# Tuning a nanobody against a bacterial glyoxalase

The nanobody covers a patch of bacterial glyoxalase where loops border a stretch of β-strands. The loops offer leucine, valine, proline and phenylalanine among glycines and polar residues, while the strands contribute a tryptophan, a histidine and some small side chains.

Target sequence: MTGVDFVALQVRDLEAAAAFYEKRLGLRRNPAGPPHAVVFATEPIPFAVREPLPGVDLESVPRPGLGVALWFKTDDAQRLHDELAAAGVPILSDPVDGPFGRTFSFSDPDGYAVTVHDR

Starting nanobody: QVQLQESGGGLVQPGGSLRLSCAASGFTISGAFMSWVRQAPGEGREWVSSIDGGSGKIWYADSVKGRFTIARDNVKNTLYLLMDSLKSDDTAVYYCAKFPSPYDVDRDIYWGQGTQVTVSS

In silico complex, binder last:
């Protein structure tokens, strides 16, 4: 066992979620992904969004991913914060400096909480 | 509910020492990512030091390395900042904070009210 090597989020609108991560976070789509998912060419592991599994009703889930912390590294956390805030993306935690650089959190389109840091 | 209360600030001469305390309630600091942050007049907030409650790992900003020591008392649920060799540019309001960490799914930052430290002759 080497560790976690893939993360996928179930989302309500696949193309809307994929466009969000591509446009707002600058992630690059892997064109060879399966038809019900968009896989991003992220390091150190792939990150994906996917259609809900059969029987899953995301509309009834008020806080998806409740027990999970998702952290992404960027080159400039303050600039990303300002862009997301200007686009109306909910900011869950304001930027603060710390040992991981400038760090903040936001809500993605489906309500997943995402943390961003730049060191 | 999470509450943080700082104390121990005051007026001190250059080269002097102070010990700041932060009493925490509503959570246990032994499992938390705790930080000291300061804000000088007219300036933004400057991160000073952090301790990871789980691993015990400690970080310092370059501006305070060798002069400041972060510590905690898990029995009293209290965070400390021991400040030695104080300089005039250490003058600031010092805040205790609970920061998000990869080990903690709570994404909120919780701030204390701050305690004033003034270094002047």
């Amino acid at each position: 066992m080497t560790g976690v090597d893939f993360v996928a989020l179930q989302v309500r609108d696949l193309e809307a979620a994929a466009a969000f991560y591509e446009k707002r976070l600058g992630l690059r789509r892997n064109p060879a992904g399966p038809p019900h998912a968009v896989v991003f060419a992220t390091e150190p592991i792939p990150f994906a969004v996917r259609e809900p599994l059969p029987g899953v009703d995301l509309e009834s889930v008020p806080r998806p991913g409740l027990g999970v912390a998702l952290w992404f590294k960027t080159d400039d956390a303050q600039r990303l914060h300002d862009e997301l805030a200007a686009a109306g993306v909910p900011i869950l935690s304001d930027p603060v400096d710390g040992p991981f650089g400038r760090t903040f959190s936001f809500s993605d389109p489906d309500g997943y909480a995402v943390t961003v840091h730049d060191r | 509910q999470v509450q943080l209360q700082e104390s121990g600030g005051g007026l001190v001469q250059p080269g002097g020492s102070l010990r700041l305390s932060c009493a925490a309630s509503g959570f246990t600091i032994s499992g938390a990512f705790m930080s000291w942050v300061r804000q000088a007049p007219g300036e933004g907030r400057e991160w000073v030091s952090s301790i990871d409650g789980g691993s015990g790992k400690i970080w310092y900003a370059d501006s305070v390395k060798g002069r400041f020591t972060i510590a905690r008392d898990n029995v009293k649920n209290t965070l400390y900042l021991l400040m030695d060799s104080l300089k005039s540019d250490d003058t600031a309001v010092y805040y205790c904070a609970k920061f998000p960490s990869p080990y903690d799914v709570d994404r909120d930052i919780y701030w204390g009210q701050g305690t004033q430290v003034t270094v002047s002759s």

Numbering is sequential along each chain and follows no antibody scheme. Initially, the binder's Phe33, Trp47, Ser50 and Trp59 gather around target Pro99, and its Phe99, Ile109 and Trp111 meet target Val96. Binder positions 102, 105 and 107, in CDR3, reach the strands and neighbouring loops.

All structures and outcomes here come from computed models of the interface, with nothing measured. Each trial swaps binder residues in the template, meaning the best design so far, and is compared with it.

## 1. Ser101Asp/Arg107Lys

Ser101Asp/Arg107Lys, both in CDR3, ranks worse. In the template, Ser101 only grazes target Trp71, while Arg107 lies against target Ser105 and Ala113 and makes a backbone hydrogen bond to target Ser93. The variant cannot be placed reliably, so its contacts are unknown, and neither swap can be blamed alone.

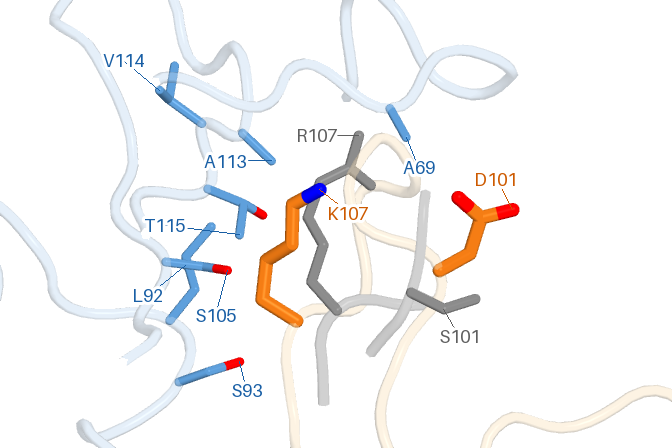
Ser101Asp/Arg107Lys laid onto the template's pose, with old side chains gray, new ones orange and target residues, including Ser93, Ser105 and Ala113, blue. Here and below, any dashes link polar atoms that lie close in one sampled model; the text follows the consensus of the predictions, so the two can differ.

## 2. Val105Pro

Val105Pro leaves the ranking about the same and is not kept. This CDR3 valine touches Gly67 and Val68 in a target loop, whereas proline reaches only Gly67. The Val68 contact seems to matter little here, or proline's rigidity may offset its loss.

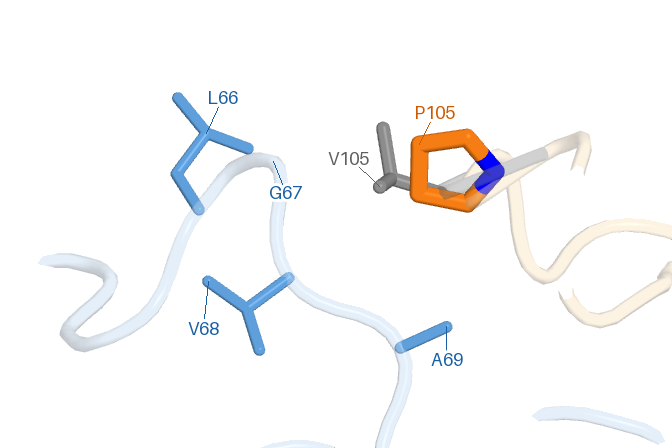
Val105Pro beside the target loop from Leu66 to Ala69.

## 3. Ile109Thr

Ile109Thr is predicted to bind worse. The CDR3 isoleucine rests against target Val96, a natural hydrophobic pairing. Threonine is shorter and more polar, so it plausibly covers that valine less well, although the variant's pose is too uncertain to show this.

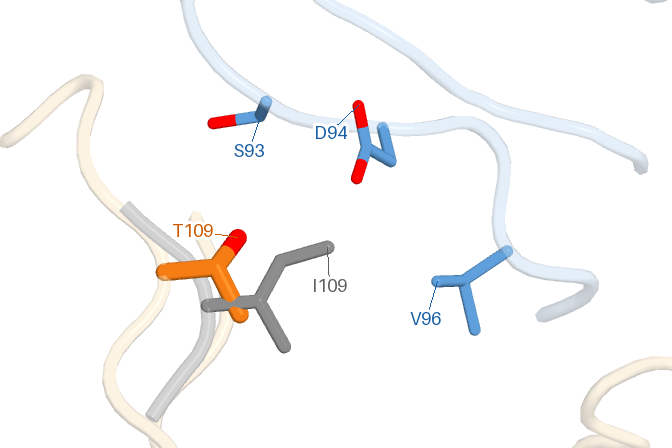
Ile109Thr with target Ser93, Asp94 and Val96.

## 4. Pro102Arg

With Pro102Arg the modelled interaction gets stronger, and this becomes the template. Like proline, the CDR3 arginine contacts target Trp71 and Phe100, aromatic partners that suit its long chain and flat, charged tip. Binder Arg107 also gains a hydrogen bond to target Thr115, so some benefit may come from the loop settling differently.

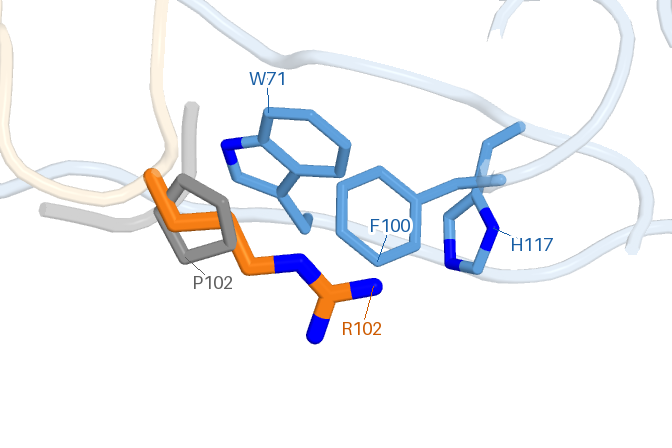
Pro102Arg with target Trp71, Phe100 and His117.

## 5. Arg107Gln

Arg107Gln is computed to be unfavorable. Arginine covers target Ser105 and Ala113 and hydrogen-bonds to target Ser93 and Thr115. The shorter glutamine may fill this site less well, but without a dependable pose that remains a guess.

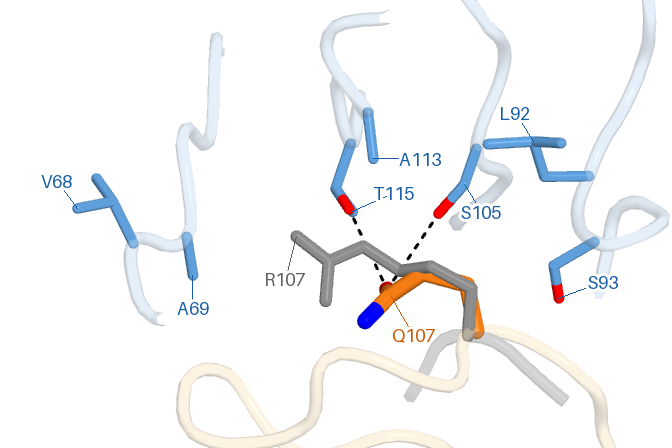
Arg107Gln near target Ser93, Ser105, Ala113 and Thr115.

## 6. Val105His/Arg107Gln

Val105His/Arg107Gln ranks far worse. It repeats the glutamine swap and puts a larger, polar ring where valine meets target Gly67 and Val68. No trustworthy pose emerges. Because the drop exceeds that of Arg107Gln alone, histidine probably adds a penalty, at least in this combination.

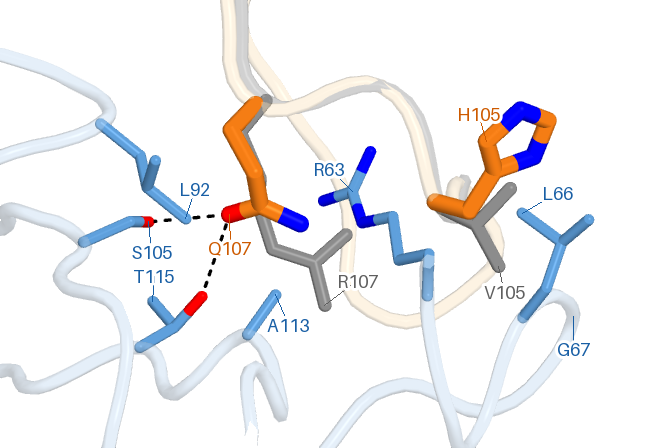
Val105His/Arg107Gln with target Leu66, Gly67, Ser105 and Ala113.

## 7. Arg102Tyr

Predicted binding is far worse with Arg102Tyr. Tyrosine might seem a good partner for target Trp71 and Phe100, which arginine contacts, yet the variant has no reliable placement. Both proline and arginine fit here, so the trouble may be the bulky ring more than the missing charge.

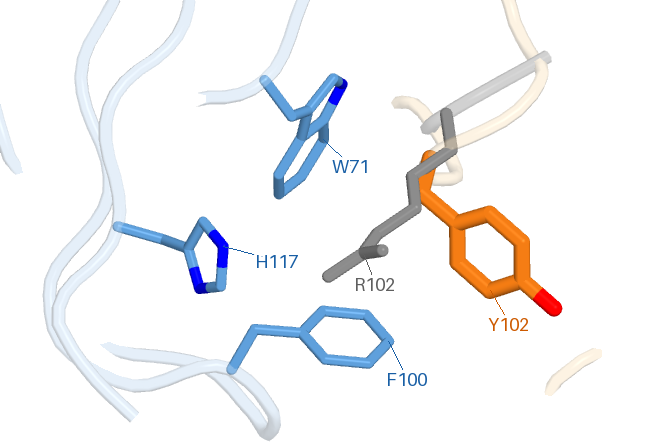
Arg102Tyr beside target Trp71, Phe100 and His117.

## 8. Trp59Met/Arg107Thr

Trp59Met/Arg107Thr is far inferior by the score. Trp59, in CDR2, lays a broad ring against target Pro99 and Phe100, and Arg107 reaches target Ser105, Ala113 and Thr115. Both replacements offer less surface, but the new pose is uncertain and their effects cannot be separated.

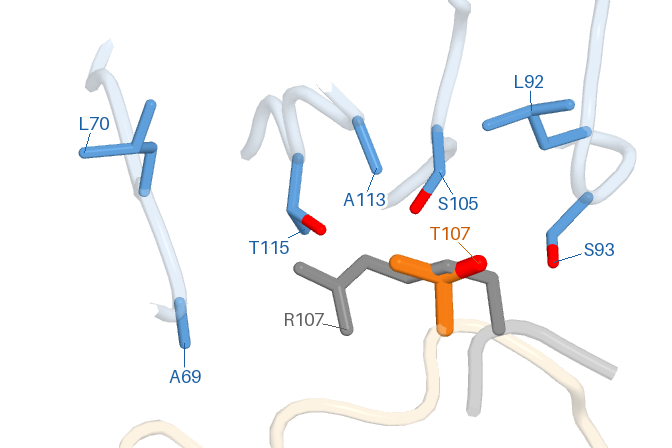
The Arg107Thr swap with target Leu92, Ser93, Ser105 and Ala113.

## 9. Arg107His

Arg107His ranks about level with the template, which stays. Histidine retains the contacts with target Ser93, Ser105 and Ala113. It trades the hydrogen bond to target Thr115 for one to target Ser105 and adds contact with target Leu92. The even exchange suggests that arginine's full positive charge is dispensable.

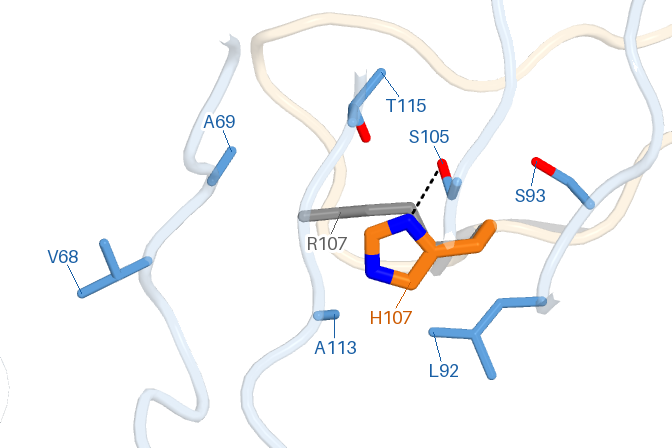
Arg107His among target Leu92, Ser93, Ser105, Ala113 and Thr115.

## 10. Arg107Pro

Arg107Pro is predicted to bind better and is carried forward. Proline sits against target Leu92 and Ala113, with backbone hydrogen bonds to target Ser93 and Ser105, while the Thr115 bond disappears. A compact nonpolar ring seems to suit these hydrophobic neighbours, leaving the polar work to the backbone. Elsewhere, binder Arg102 leaves target Phe100 and gains a hydrogen bond to target His117, which may also contribute.

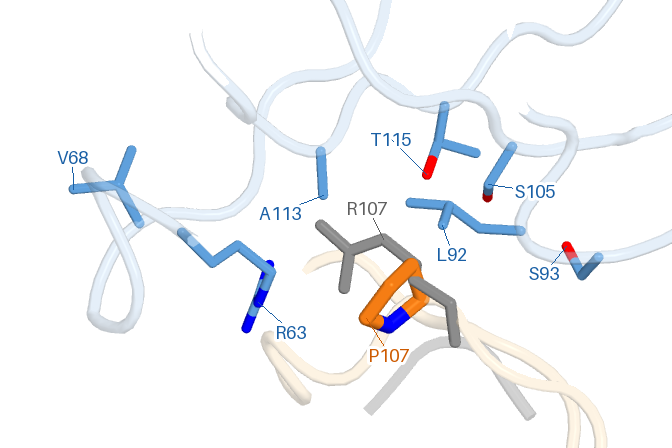
Arg107Pro with target Leu92, Ser93, Ser105 and Ala113.

## 11. Trp59Phe/Pro107Asp

The modelled interaction gets much weaker with Trp59Phe/Pro107Asp. Phenylalanine shrinks the ring covering target Pro99 and Phe100, and aspartate introduces a charge where proline meets target Leu92 and Ala113. Either could hurt, and the variant's placement is too doubtful to say more.

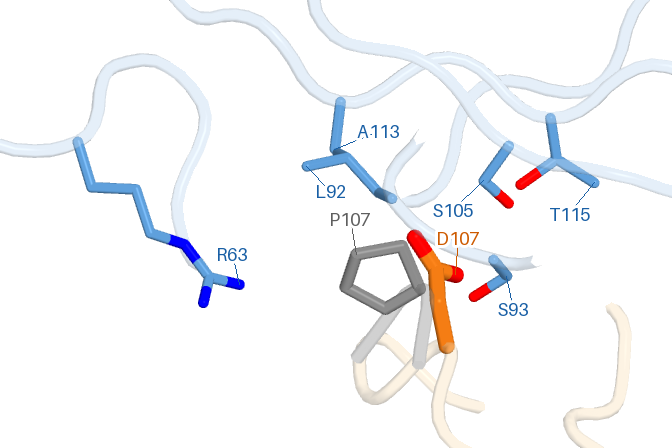
The Pro107Asp swap near target Leu92, Ser93, Ser105 and Ala113.

## 12. Asp108His

Asp108His is computed to be favorable and joins the template. The CDR3 aspartate hardly reaches target Leu92 and Ser93, whereas histidine settles against Leu92. A largely neutral ring is probably a better neighbour for leucine than a carboxylate, which prefers to stay in water.

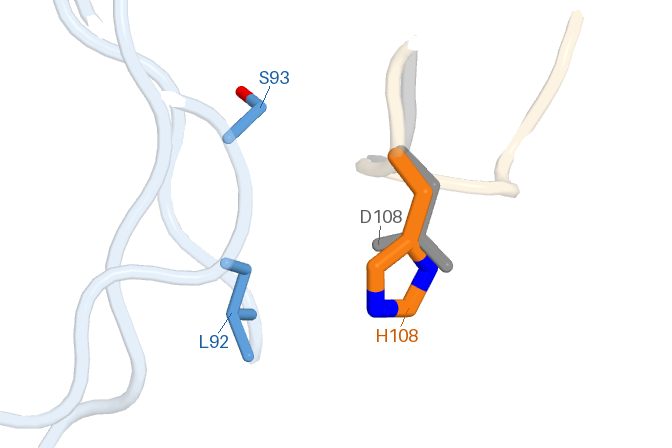
Asp108His beside target Leu92 and Ser93.

## 13. Pro107Ala

Pro107Ala is inferior by the score. Alanine preserves the backbone hydrogen bonds to target Ser93 and Ser105 but loses the packing against target Leu92 and Ala113. Binder His108 also comes away from Leu92. Proline's value therefore appears to include the surface of its ring, and perhaps its hold on the loop's shape.

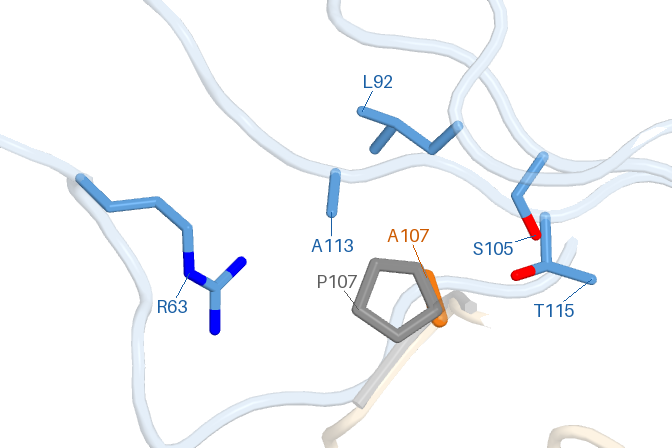
Pro107Ala with target Leu92, Ser105 and Ala113.

## 14. Ile109Thr

On the current template, Ile109Thr again ranks worse. Isoleucine by now lies against target Ser93 and Val96. Threonine exchanges that packing for a hydrogen bond to Ser93, while binder Pro107 loses its own bond to that serine. The new polar contact apparently cannot repay these losses.

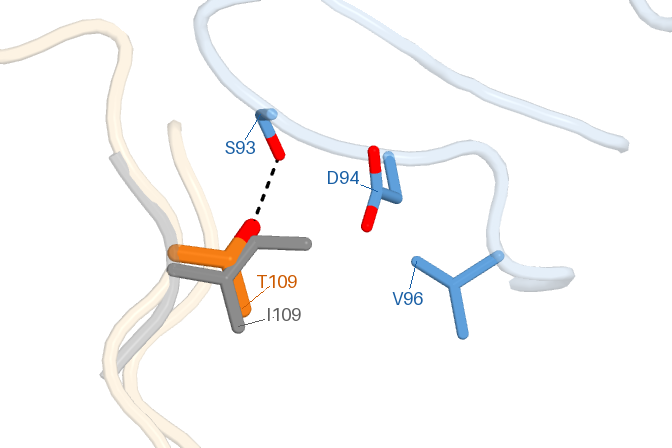
Ile109Thr next to target Ser93, Asp94 and Val96.

## 15. Phe33Leu/Val105Pro

Phe33Leu/Val105Pro is superior by the score, and both swaps are kept. In CDR1, leucine holds on to target Pro99 but gives up target Phe100, which binder Arg102 contacts again. Binder Val105 spans target Leu66 through Ala69 in the template, while proline touches only Gly67 and Val68. Binder Trp111 also leaves target Val96.

These mostly shrinking contacts do not explain the gain. Val105Pro alone is neutral on an earlier template, but that different background prevents crediting either swap.

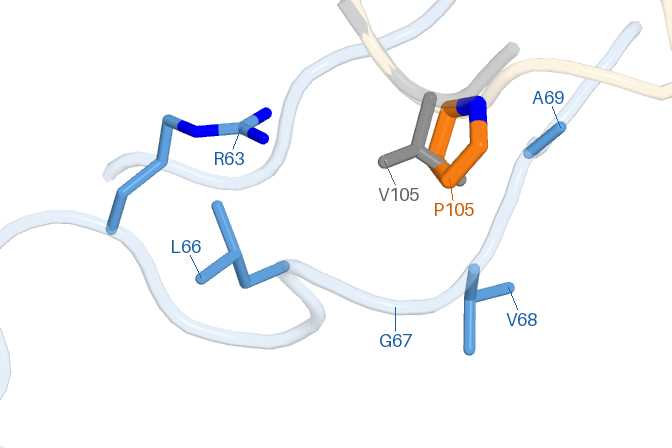
The Val105Pro swap with target Arg63 and Leu66 through Ala69.

## 16. Leu33Tyr/Phe99Leu

Leu33Tyr/Phe99Leu weakens the modelled interaction. Binder position 33 still meets target Pro99, and binder position 99, in CDR3, still meets target Val96. Binder Trp111 regains Val96, while binder Ser50 loses target Pro99. Tyrosine might disturb the fit around that proline, or leucine might cover the valine less fully, but this trial cannot distinguish them.

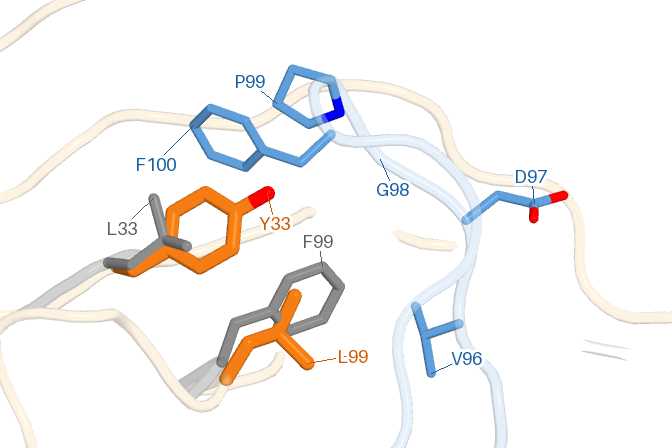
Leu33Tyr/Phe99Leu along the target loop from Val96 to Phe100.

## 17. Ser50Tyr

Ser50Tyr is computed to be highly unfavorable. The small CDR2 serine touches target Pro99, and tyrosine reaches target Gly98 as well. However, the binder's framework Trp47 shifts off Gly98 and Pro99, gaining contact with target Val96 and a hydrogen bond to target Asp97. Binder Trp59 loses Pro99 too. The added bulk seems to push the target proline away from the tryptophans that cradle it.

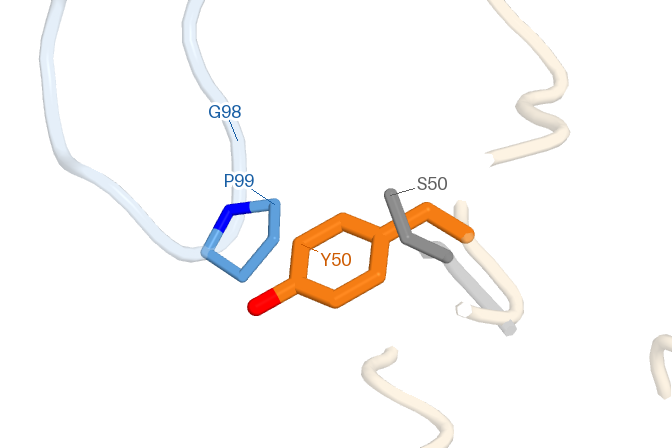
Ser50Tyr with target Gly98 and Pro99.

## The resulting design and its lessons

The best design overall comes from trial 15 and carries Phe33Leu/Pro102Arg/Val105Pro/Arg107Pro/Asp108His. It ranks far better than the starting nanobody, and its interface is predicted with confidence.

Final sequence: QVQLQESGGGLVQPGGSLRLSCAASGFTISGALMSWVRQAPGEGREWVSSIDGGSGKIWYADSVKGRFTIARDNVKNTLYLLMDSLKSDDTAVYYCAKFPSRYDPDPHIYWGQGTQVTVSS

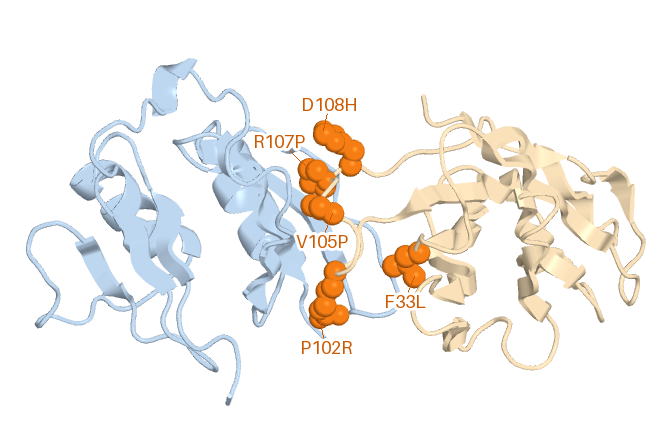
The whole final complex, with the target pale blue, the binder pale orange and side chains that differ from the start as orange spheres.

Around the target loop from Val96 to Phe100, the predictions favor a close, largely hydrophobic fit. Binder Leu33, Trp47 and Trp59 surround target Pro99, with a small Ser50 leaving it room, while binder Phe99 and Ile109 cover target Val96.

Elsewhere in CDR3, they favor Arg102 against target Trp71, Phe100 and His117, and the compact rings of Pro107 and His108 against target Leu92. The backbone at binder position 107 hydrogen-bonds to target Ser93 and Ser105. Binder position 105 accepts valine or proline beside target Gly67, with proline showing a gain only alongside Leu33.

On the binder, the predictions argue against tyrosine at 50 or 102, threonine at 109, and glutamine or alanine at 107. Smaller replacements for Trp59 or Phe99 are suspect too, though they appear only in paired swaps. Above all, the models favor keeping the nonpolar packing intact and avoiding any added hydrogen bond or bulk that displaces it.